How does a protein grip a surface that is both greasy and acidic? Our target, a nucleotidyltransferase from an unclassified Synechococcus, poses that problem: Leu90, Leu92, Tyr107 and Trp108 lie among carboxylates such as Asp60, Glu74, Asp88 and Glu96, which are costly to bury without partners.

The target: MAMASPPSNSNTVAEIRERKLQRRLADLRDSAERLVVGCPGGSLWLFGSLARGDWDAYSDVDMLAIAATSEDAETLADAVFSHQVADDVLALSTTEWERLRCSQDPYWQAISRDALCLAKG

Our starting binder, a nanobody: QVQLVETGGGLVQPGGSLRLSCTASGFTFRLYAMTWYRQAPGKQRELVAVILGRRGRTNYTDSVRGRFTISRDNTKNMVYLQMNSLKPEDTAVYYCNVDVSGSWGQGTQVTVSS

This is the structural model for those sequences.
Amino acid sequence: MAMASPPSNSNTVAEIRERKLQRRLADLRDSAERLVVGCPGGSLWLFGSLARGDWDAYSDVDMLAIAATSEDAETLADAVFSHQVADDVLALSTTEWERLRCSQDPYWQAISRDALCLAKG
Amino acid sequence: QVQLVETGGGLVQPGGSLRLSCTASGFTFRLYAMTWYRQAPGKQRELVAVILGRRGRTNYTDSVRGRFTISRDNTKNMVYLQMNSLKPEDTAVYYCNVDVSGSWGQGTQVTVSS
């Protein structure tokens, strides 16, 4: 949702929070889009509190860097790290991503359920 | 290729403590979540603890929360599991892993018995 919200004259905390979230997501999408250009078939995803919408100003930015091979995924993850786009980044091949999505463990299930695609190369 | 070597298991009395170690190689350690799983006889492998690569946020299955602590040392490519207040139900082979990869080490046996 790059619903660049129309300018808001919001007077509520909730409206201000929502506008800030949308701007932060838009900035992250722009950054992710630039990074995936170097990784055809790769993708960057947001997970954690920002992906769920239950963030605060101090919430970490956690990302998944997914690509066809582990080598390509690591290259993409390193790019995210070196450009300081996220606080943590996990490299995943598509095989590992599939295992994560099929996991019976609640931790991995929550990540796969909540992950939000930011960009695809 | 991914190599994972678990050590530190043993026989301990209920209420005791053990510290497991895992040496990891074959991937860029700081870019992956590291995990501990365990498998008791006749049961499926279950996730015990997770630690993220850079900031080190952790998560635990409910049955070990407050008793086990996962940690990592990115300069040594090591992950640890400090196990306190051990119970007979913790008896299992413990495995470290990278995310949910299909490559597993031999594991290390933890036996909690009188």

Numbering is sequential along each chain, not by an antibody scheme. Every structure and outcome here is a computational prediction, and none has been measured. Each variant replaces binder residues in the working design, the best so far, and is compared with it. The contact partners named belong to the target.

## Positions 54 and 59

We begin in CDR2, with proline in place of Arg54 and threonine in place of Asn59. Arg54 rests on Phe81 and hydrogen-bonds through its backbone to Asp88; Asn59 touches Tyr107. The modelled interface deteriorates sharply. Both ring contacts survive, but the bond goes, plausibly because proline lacks an amide hydrogen.

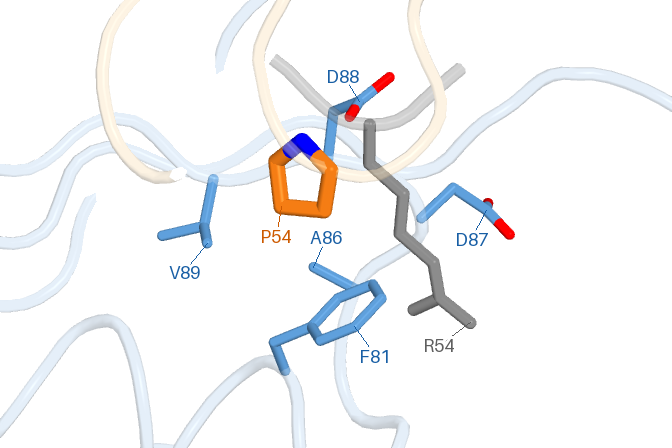
Proline in place of Arg54 near target Phe81 and Asp88, with the old side chain gray, the new orange and target residues blue. The close-ups each come from a single predicted structure, whose polar contacts are dashed; only those that persist from model to model count as bonds in the text.

## Position 50

Now we put isoleucine in place of Val50, a CDR2 residue lying against Tyr107. This ranks lower. Isoleucine also reaches Trp108, but the binder's Thr35 loses that ring, so the extra carbon may crowd it.

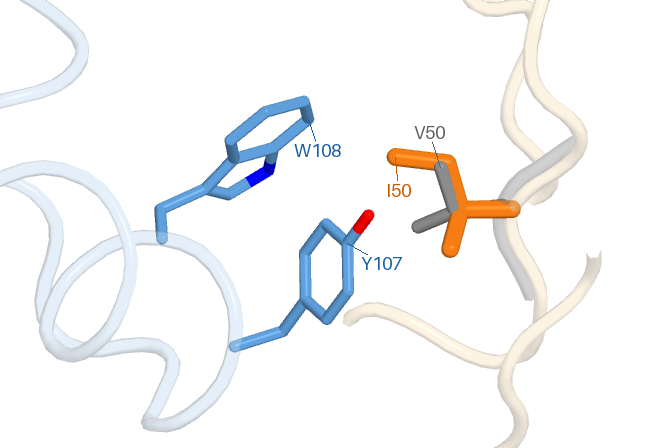
Isoleucine in place of Val50, with target Tyr107 and Trp108.

## Position 55

Arg55, in CDR2, forms salt bridges with Asp60 and Asp87 and a backbone hydrogen bond to Asp88. With phenylalanine in its place, the nanobody is predicted to bind far worse. The ring meets Phe81 and Asp87, but packing apparently cannot substitute for charge pairing here.

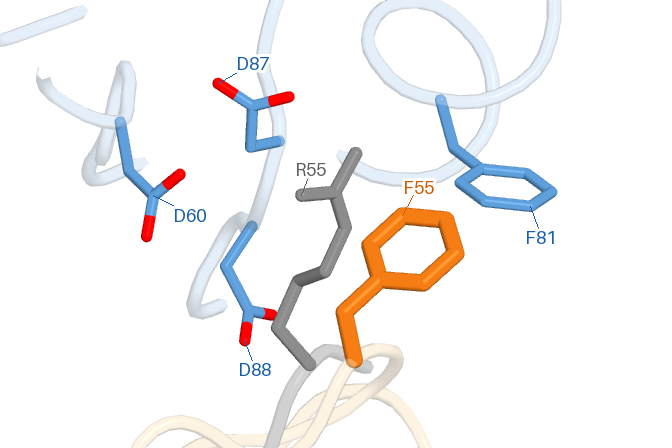
Phenylalanine in place of Arg55, with target Asp60, Phe81, Asp87 and Asp88.

## Positions 33 and 55

Take serine in place of CDR1's Ala33, which touches Leu90, and alanine in place of the salt-bridging Arg55. The variant ranks far lower. It yields no trustworthy pose, so lost charge pairing is only a suspect.

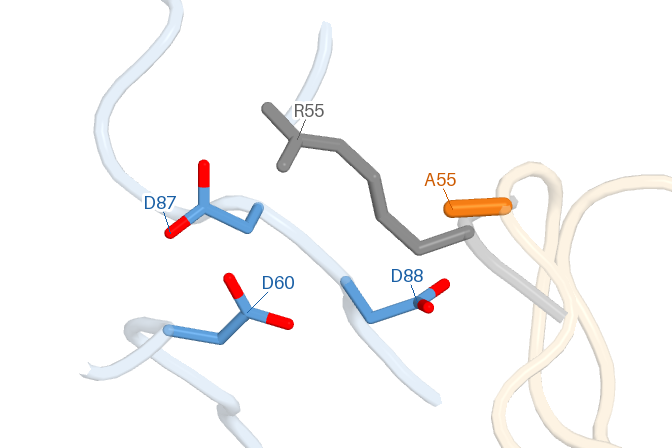
Alanine in place of Arg55, overlaid on the earlier design's pose, with target Asp60, Asp87 and Asp88.

## Positions 32 and 101

Here we have arginine in place of Tyr32 and glycine in place of Ser101. The tyrosine, in CDR1, hydrogen-bonds to Glu74 and leans on it and Ala91; the serine, in CDR3, grazes target Arg99. The modelled interface improves, and we keep both. Arg32 bonds to Ala91's backbone and forms a salt bridge with Glu96. Since glycine still only grazes the target, that bridge is the likelier, though unproven, cause.

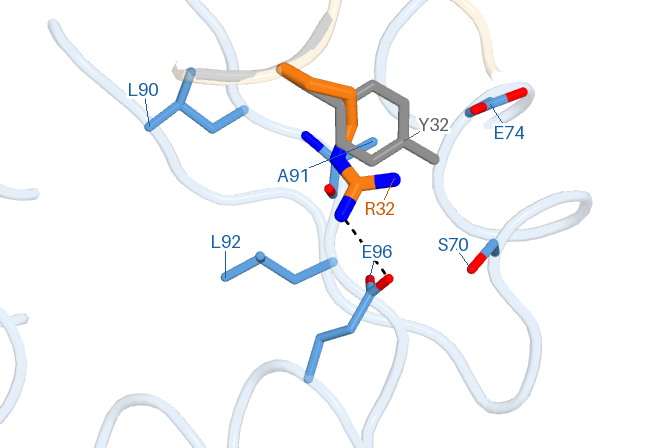
Arginine in place of Tyr32, with target Glu74, Ala91 and Glu96.

## Positions 53 and 55

Next comes lysine in place of Gly53, which brushes Asp88 and Leu90 from CDR2, with glycine in place of Arg55, the partner of Asp60 and Asp87. Together they are predicted to be harmful. Lysine touches Asp88 without a salt bridge, Gly55 holds nothing steadily, and the binder's Leu31 loses contacts. Moving the charge seems not to preserve its role.

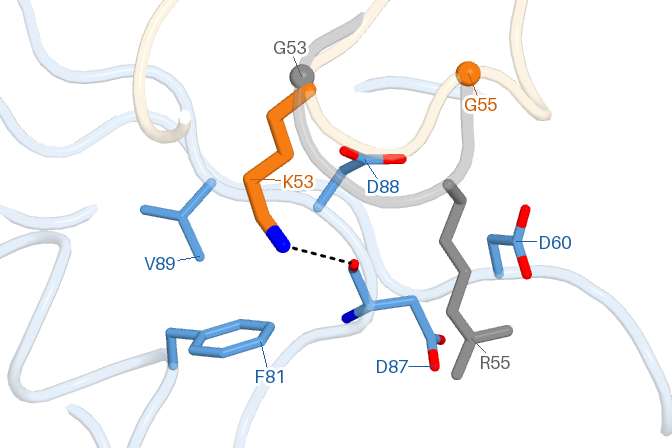
Lysine in place of Gly53 and glycine in place of Arg55, with target Asp60, Asp87 and Asp88.

## Positions 57 and 100

CDR2's Arg57 pairs with Asp60 and Asp62, while CDR3's Val100 nestles against target Arg99, Leu100 and Trp108. Glutamine in place of Arg57 and isoleucine in place of Val100 are predicted to be harmless, but offer no reason to switch. Gln57 hydrogen-bonds to Asp62 and Ile100 touches Glu96; new packing elsewhere may offset the lost salt bridges.

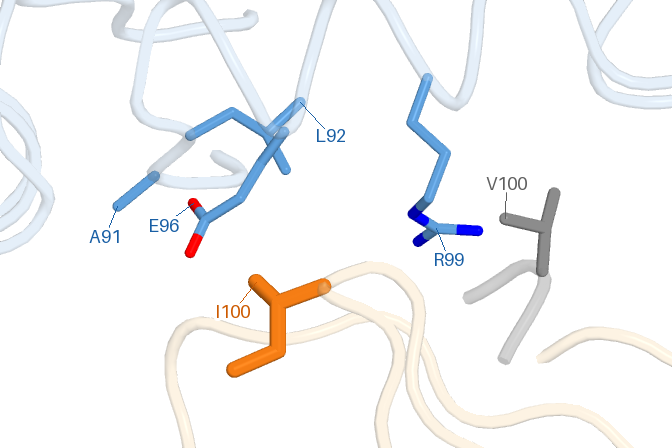
Isoleucine in place of Val100, the old binder overlaid on the new pose, with target Glu96 and Arg99.

## Positions 53 and 102

Consider arginine in place of Gly53 and alanine in place of CDR3's Gly102, glycines that skim Asp88 and Leu90, and target Arg99, respectively. The modelled interface deteriorates. Alanine meets Arg99, and Arg53 gains Phe81 and a backbone bond to Asp88. The binder's Leu31 and Arg55 lose those same contacts, suggesting competition.

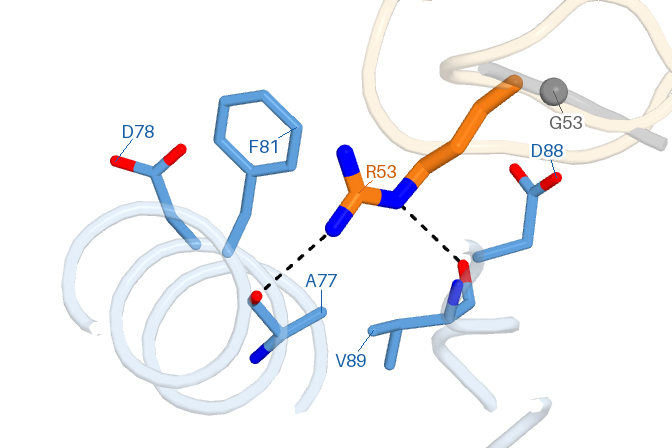
Arginine in place of Gly53, with target Phe81 and Asp88.

## Positions 30 and 59

We try asparagine in place of Arg30, CDR1's salt-bridge partner for Asp78, and leucine in place of Asn59, beside Tyr107. Predicted binding is much worse. Leucine keeps Tyr107, but Asn30 finds no lasting partner, so the missing bridge may contribute.

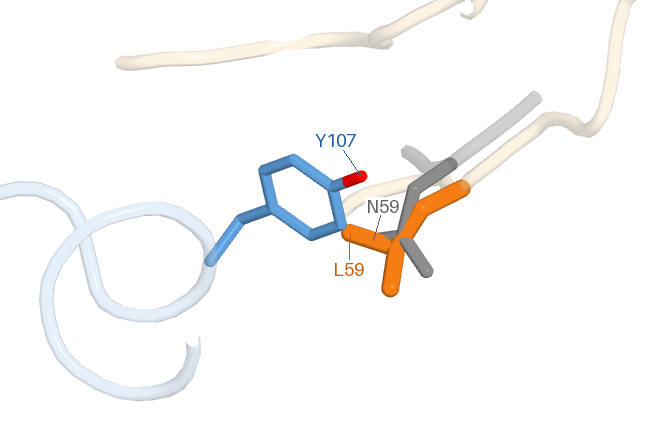
Leucine in place of Asn59, with target Tyr107.

## Positions 50 and 53

What about threonine in place of Val50, now against both Tyr107 and Trp108, and proline in place of Gly53, at the edge of Asp88 and Leu90? The ranking is essentially unchanged, and we keep neither. Threonine, shaped like valine, retains both rings; proline settles on Asp88 and Leu90, perhaps balancing contacts lost in CDR1.

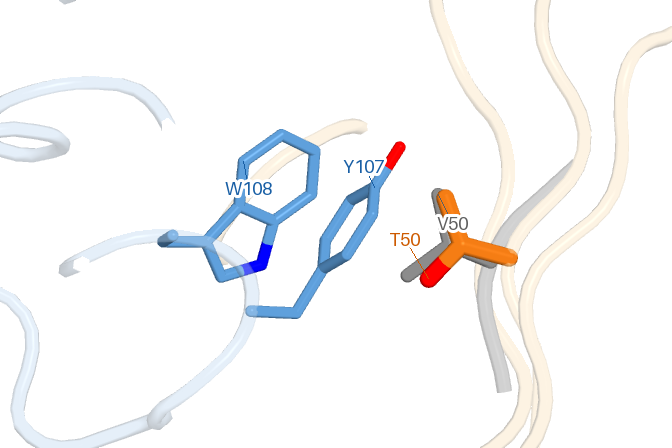
Threonine in place of Val50, with target Tyr107 and Trp108.

## Position 31

Leu31, in CDR1, touches Glu74, Ala77 and Phe81 and bonds backbone to backbone with Ala91. Isoleucine in its place ranks higher and joins the working design. Ile31 itself touches only Glu74 and Asp78, which hardly explains the gain. A small repositioning may, since the binder's Arg32 now meets Glu74 and its Arg57 pairs with Asp88.

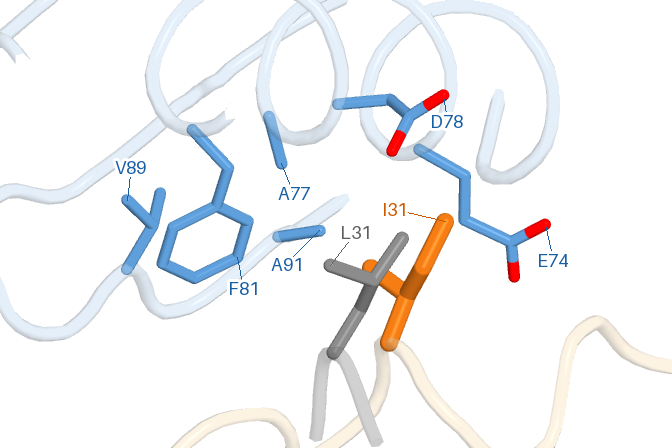
Isoleucine in place of Leu31, with target Glu74, Ala77, Asp78 and Phe81.

## Positions 52 and 99

Now take methionine in place of CDR2's Leu52, which touches Asp88, and valine in place of CDR3's Asp99, which sits on Leu92 close to Glu96. The pair is predicted to be helpful, and both carry forward. Met52 adds Leu90, while Val99 lies against Leu90, Leu92 and Trp108. Better hydrophobic packing and relief of like-charge repulsion are both plausible, and we cannot divide the credit.

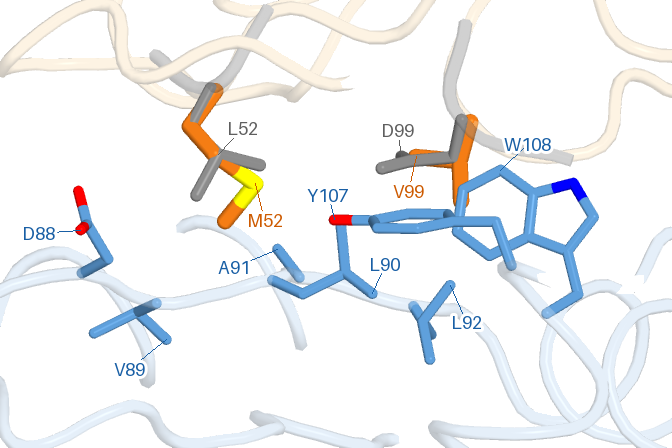
Valine in place of Asp99 and methionine in place of Leu52, with target Asp88, Leu90, Leu92 and Trp108.

## Positions 53 and 54

We put leucine in place of Gly53, just short of Asp88, and proline in place of Arg54, on Phe81. This ranks much lower. Yet Leu53 gains backbone bonds to Asp88 and Val89, and proline touches Phe81 and Asp87. The contacts leave the drop unexplained; loop strain is one possibility.

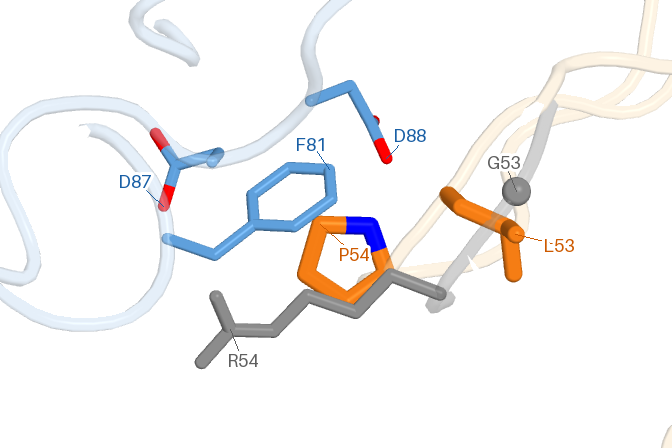
Proline in place of Arg54 and leucine in place of Gly53, with target Phe81, Asp87 and Asp88.

## Positions 32 and 99

Arg32 now bridges Glu74 and Glu96, and Val99 fills the patch around Leu92. With serine in place of Arg32 and leucine in place of Val99, predicted binding is far worse. No reliable pose emerges; lost charge or altered shape could be responsible.

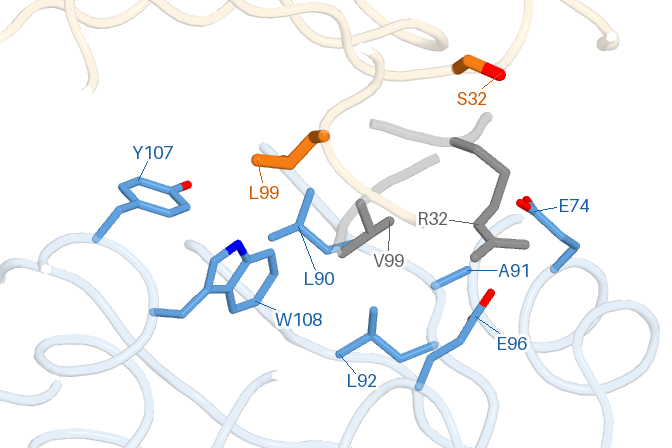
Leucine in place of Val99 and serine in place of Arg32, with target Glu74, Leu92, Glu96 and Trp108.

## Lysine at 53, asparagine at 54

Here we have lysine in place of Gly53, near Asp88, and asparagine in place of Arg54, against Phe81. The modelled interface deteriorates greatly. Asparagine keeps Phe81 and lysine pairs with Glu74 and Asp78, but the binder's Thr28 loses Glu74 entirely. The new bridges may displace an existing anchor.

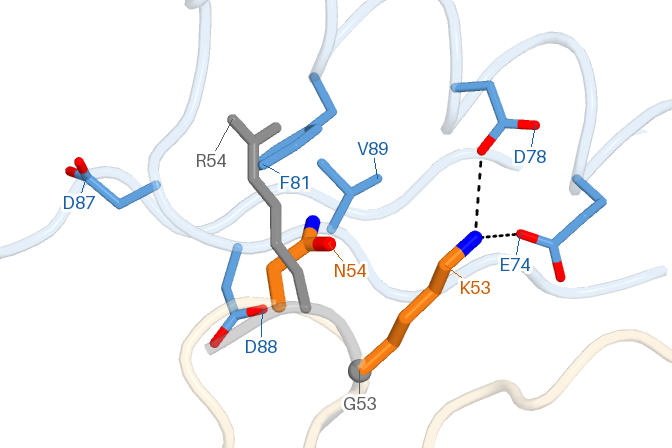
Asparagine in place of Arg54 and lysine in place of Gly53, with target Glu74, Asp78 and Phe81.

## Positions 32 and 54

Take proline in place of Arg32, which holds Glu74, Ala91 and Glu96, and asparagine in place of Arg54, on Phe81. The combination is predicted to be very harmful. Asn54 adds hydrogen bonds to Asp87 and Asp88, but Pro32 makes no stable contact and Thr28 again releases Glu74. CDR1's weakened hold probably matters.

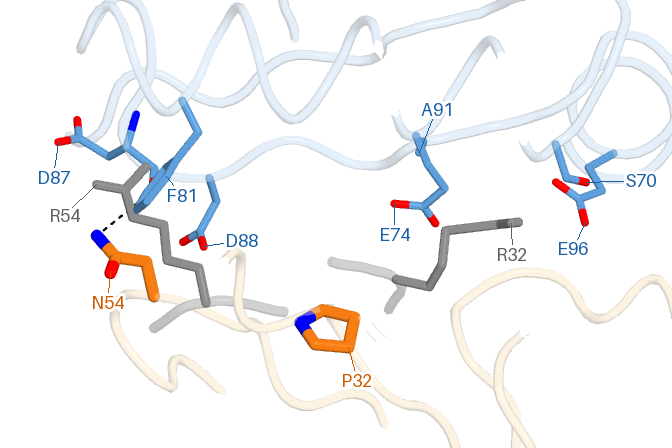
Asparagine in place of Arg54 and proline in place of Arg32, with target Glu74, Phe81, Asp87 and Glu96.

## What this target asks for

The best design carries Ile31, Arg32, Met52, Val99 and Gly101. It ranks far above the start, with a confidently predicted interface.

Its sequence: QVQLVETGGGLVQPGGSLRLSCTASGFTFRIRAMTWYRQAPGKQRELVAVIMGRRGRTNYTDSVRGRFTISRDNTKNMVYLQMNSLKPEDTAVYYCNVVVGGSWGQGTQVTVSS

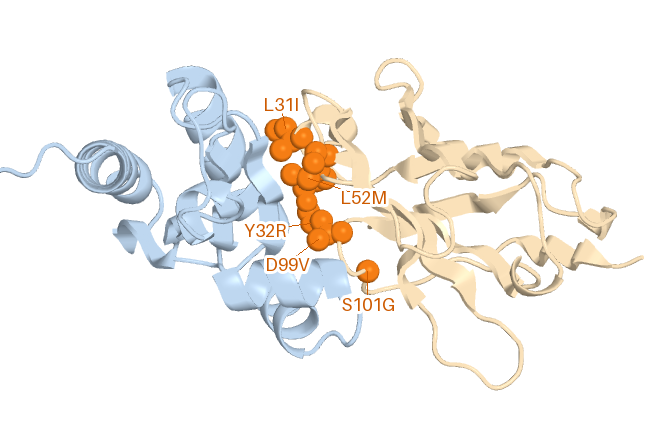
The final complex, target pale blue and nanobody pale orange, with side chains that differ from the start as orange spheres.

The predictions favor arginines facing the acids: binder position 30 at Asp78, 32 at Glu74 and Glu96, and 55 at Asp60 and its acidic neighbours. Arg57 appears more negotiable. They also favor keeping Thr28 bonded to Glu74, isoleucine at 31, and arginine at 54 against Phe81.

On the hydrophobic patch they favor well-fitted nonpolar side chains: methionine at 52 on Leu90, valine at 99 and 100 against target Leu92, Leu100 and Trp108, and something valine-sized at 50 beside Tyr107.

They argue against an acid at binder position 99, extra bulk at 50, long side chains at 53 and proline at 54, though most of that evidence comes from paired replacements. In these models, a new contact is no assurance of a gain, especially when it costs an existing one.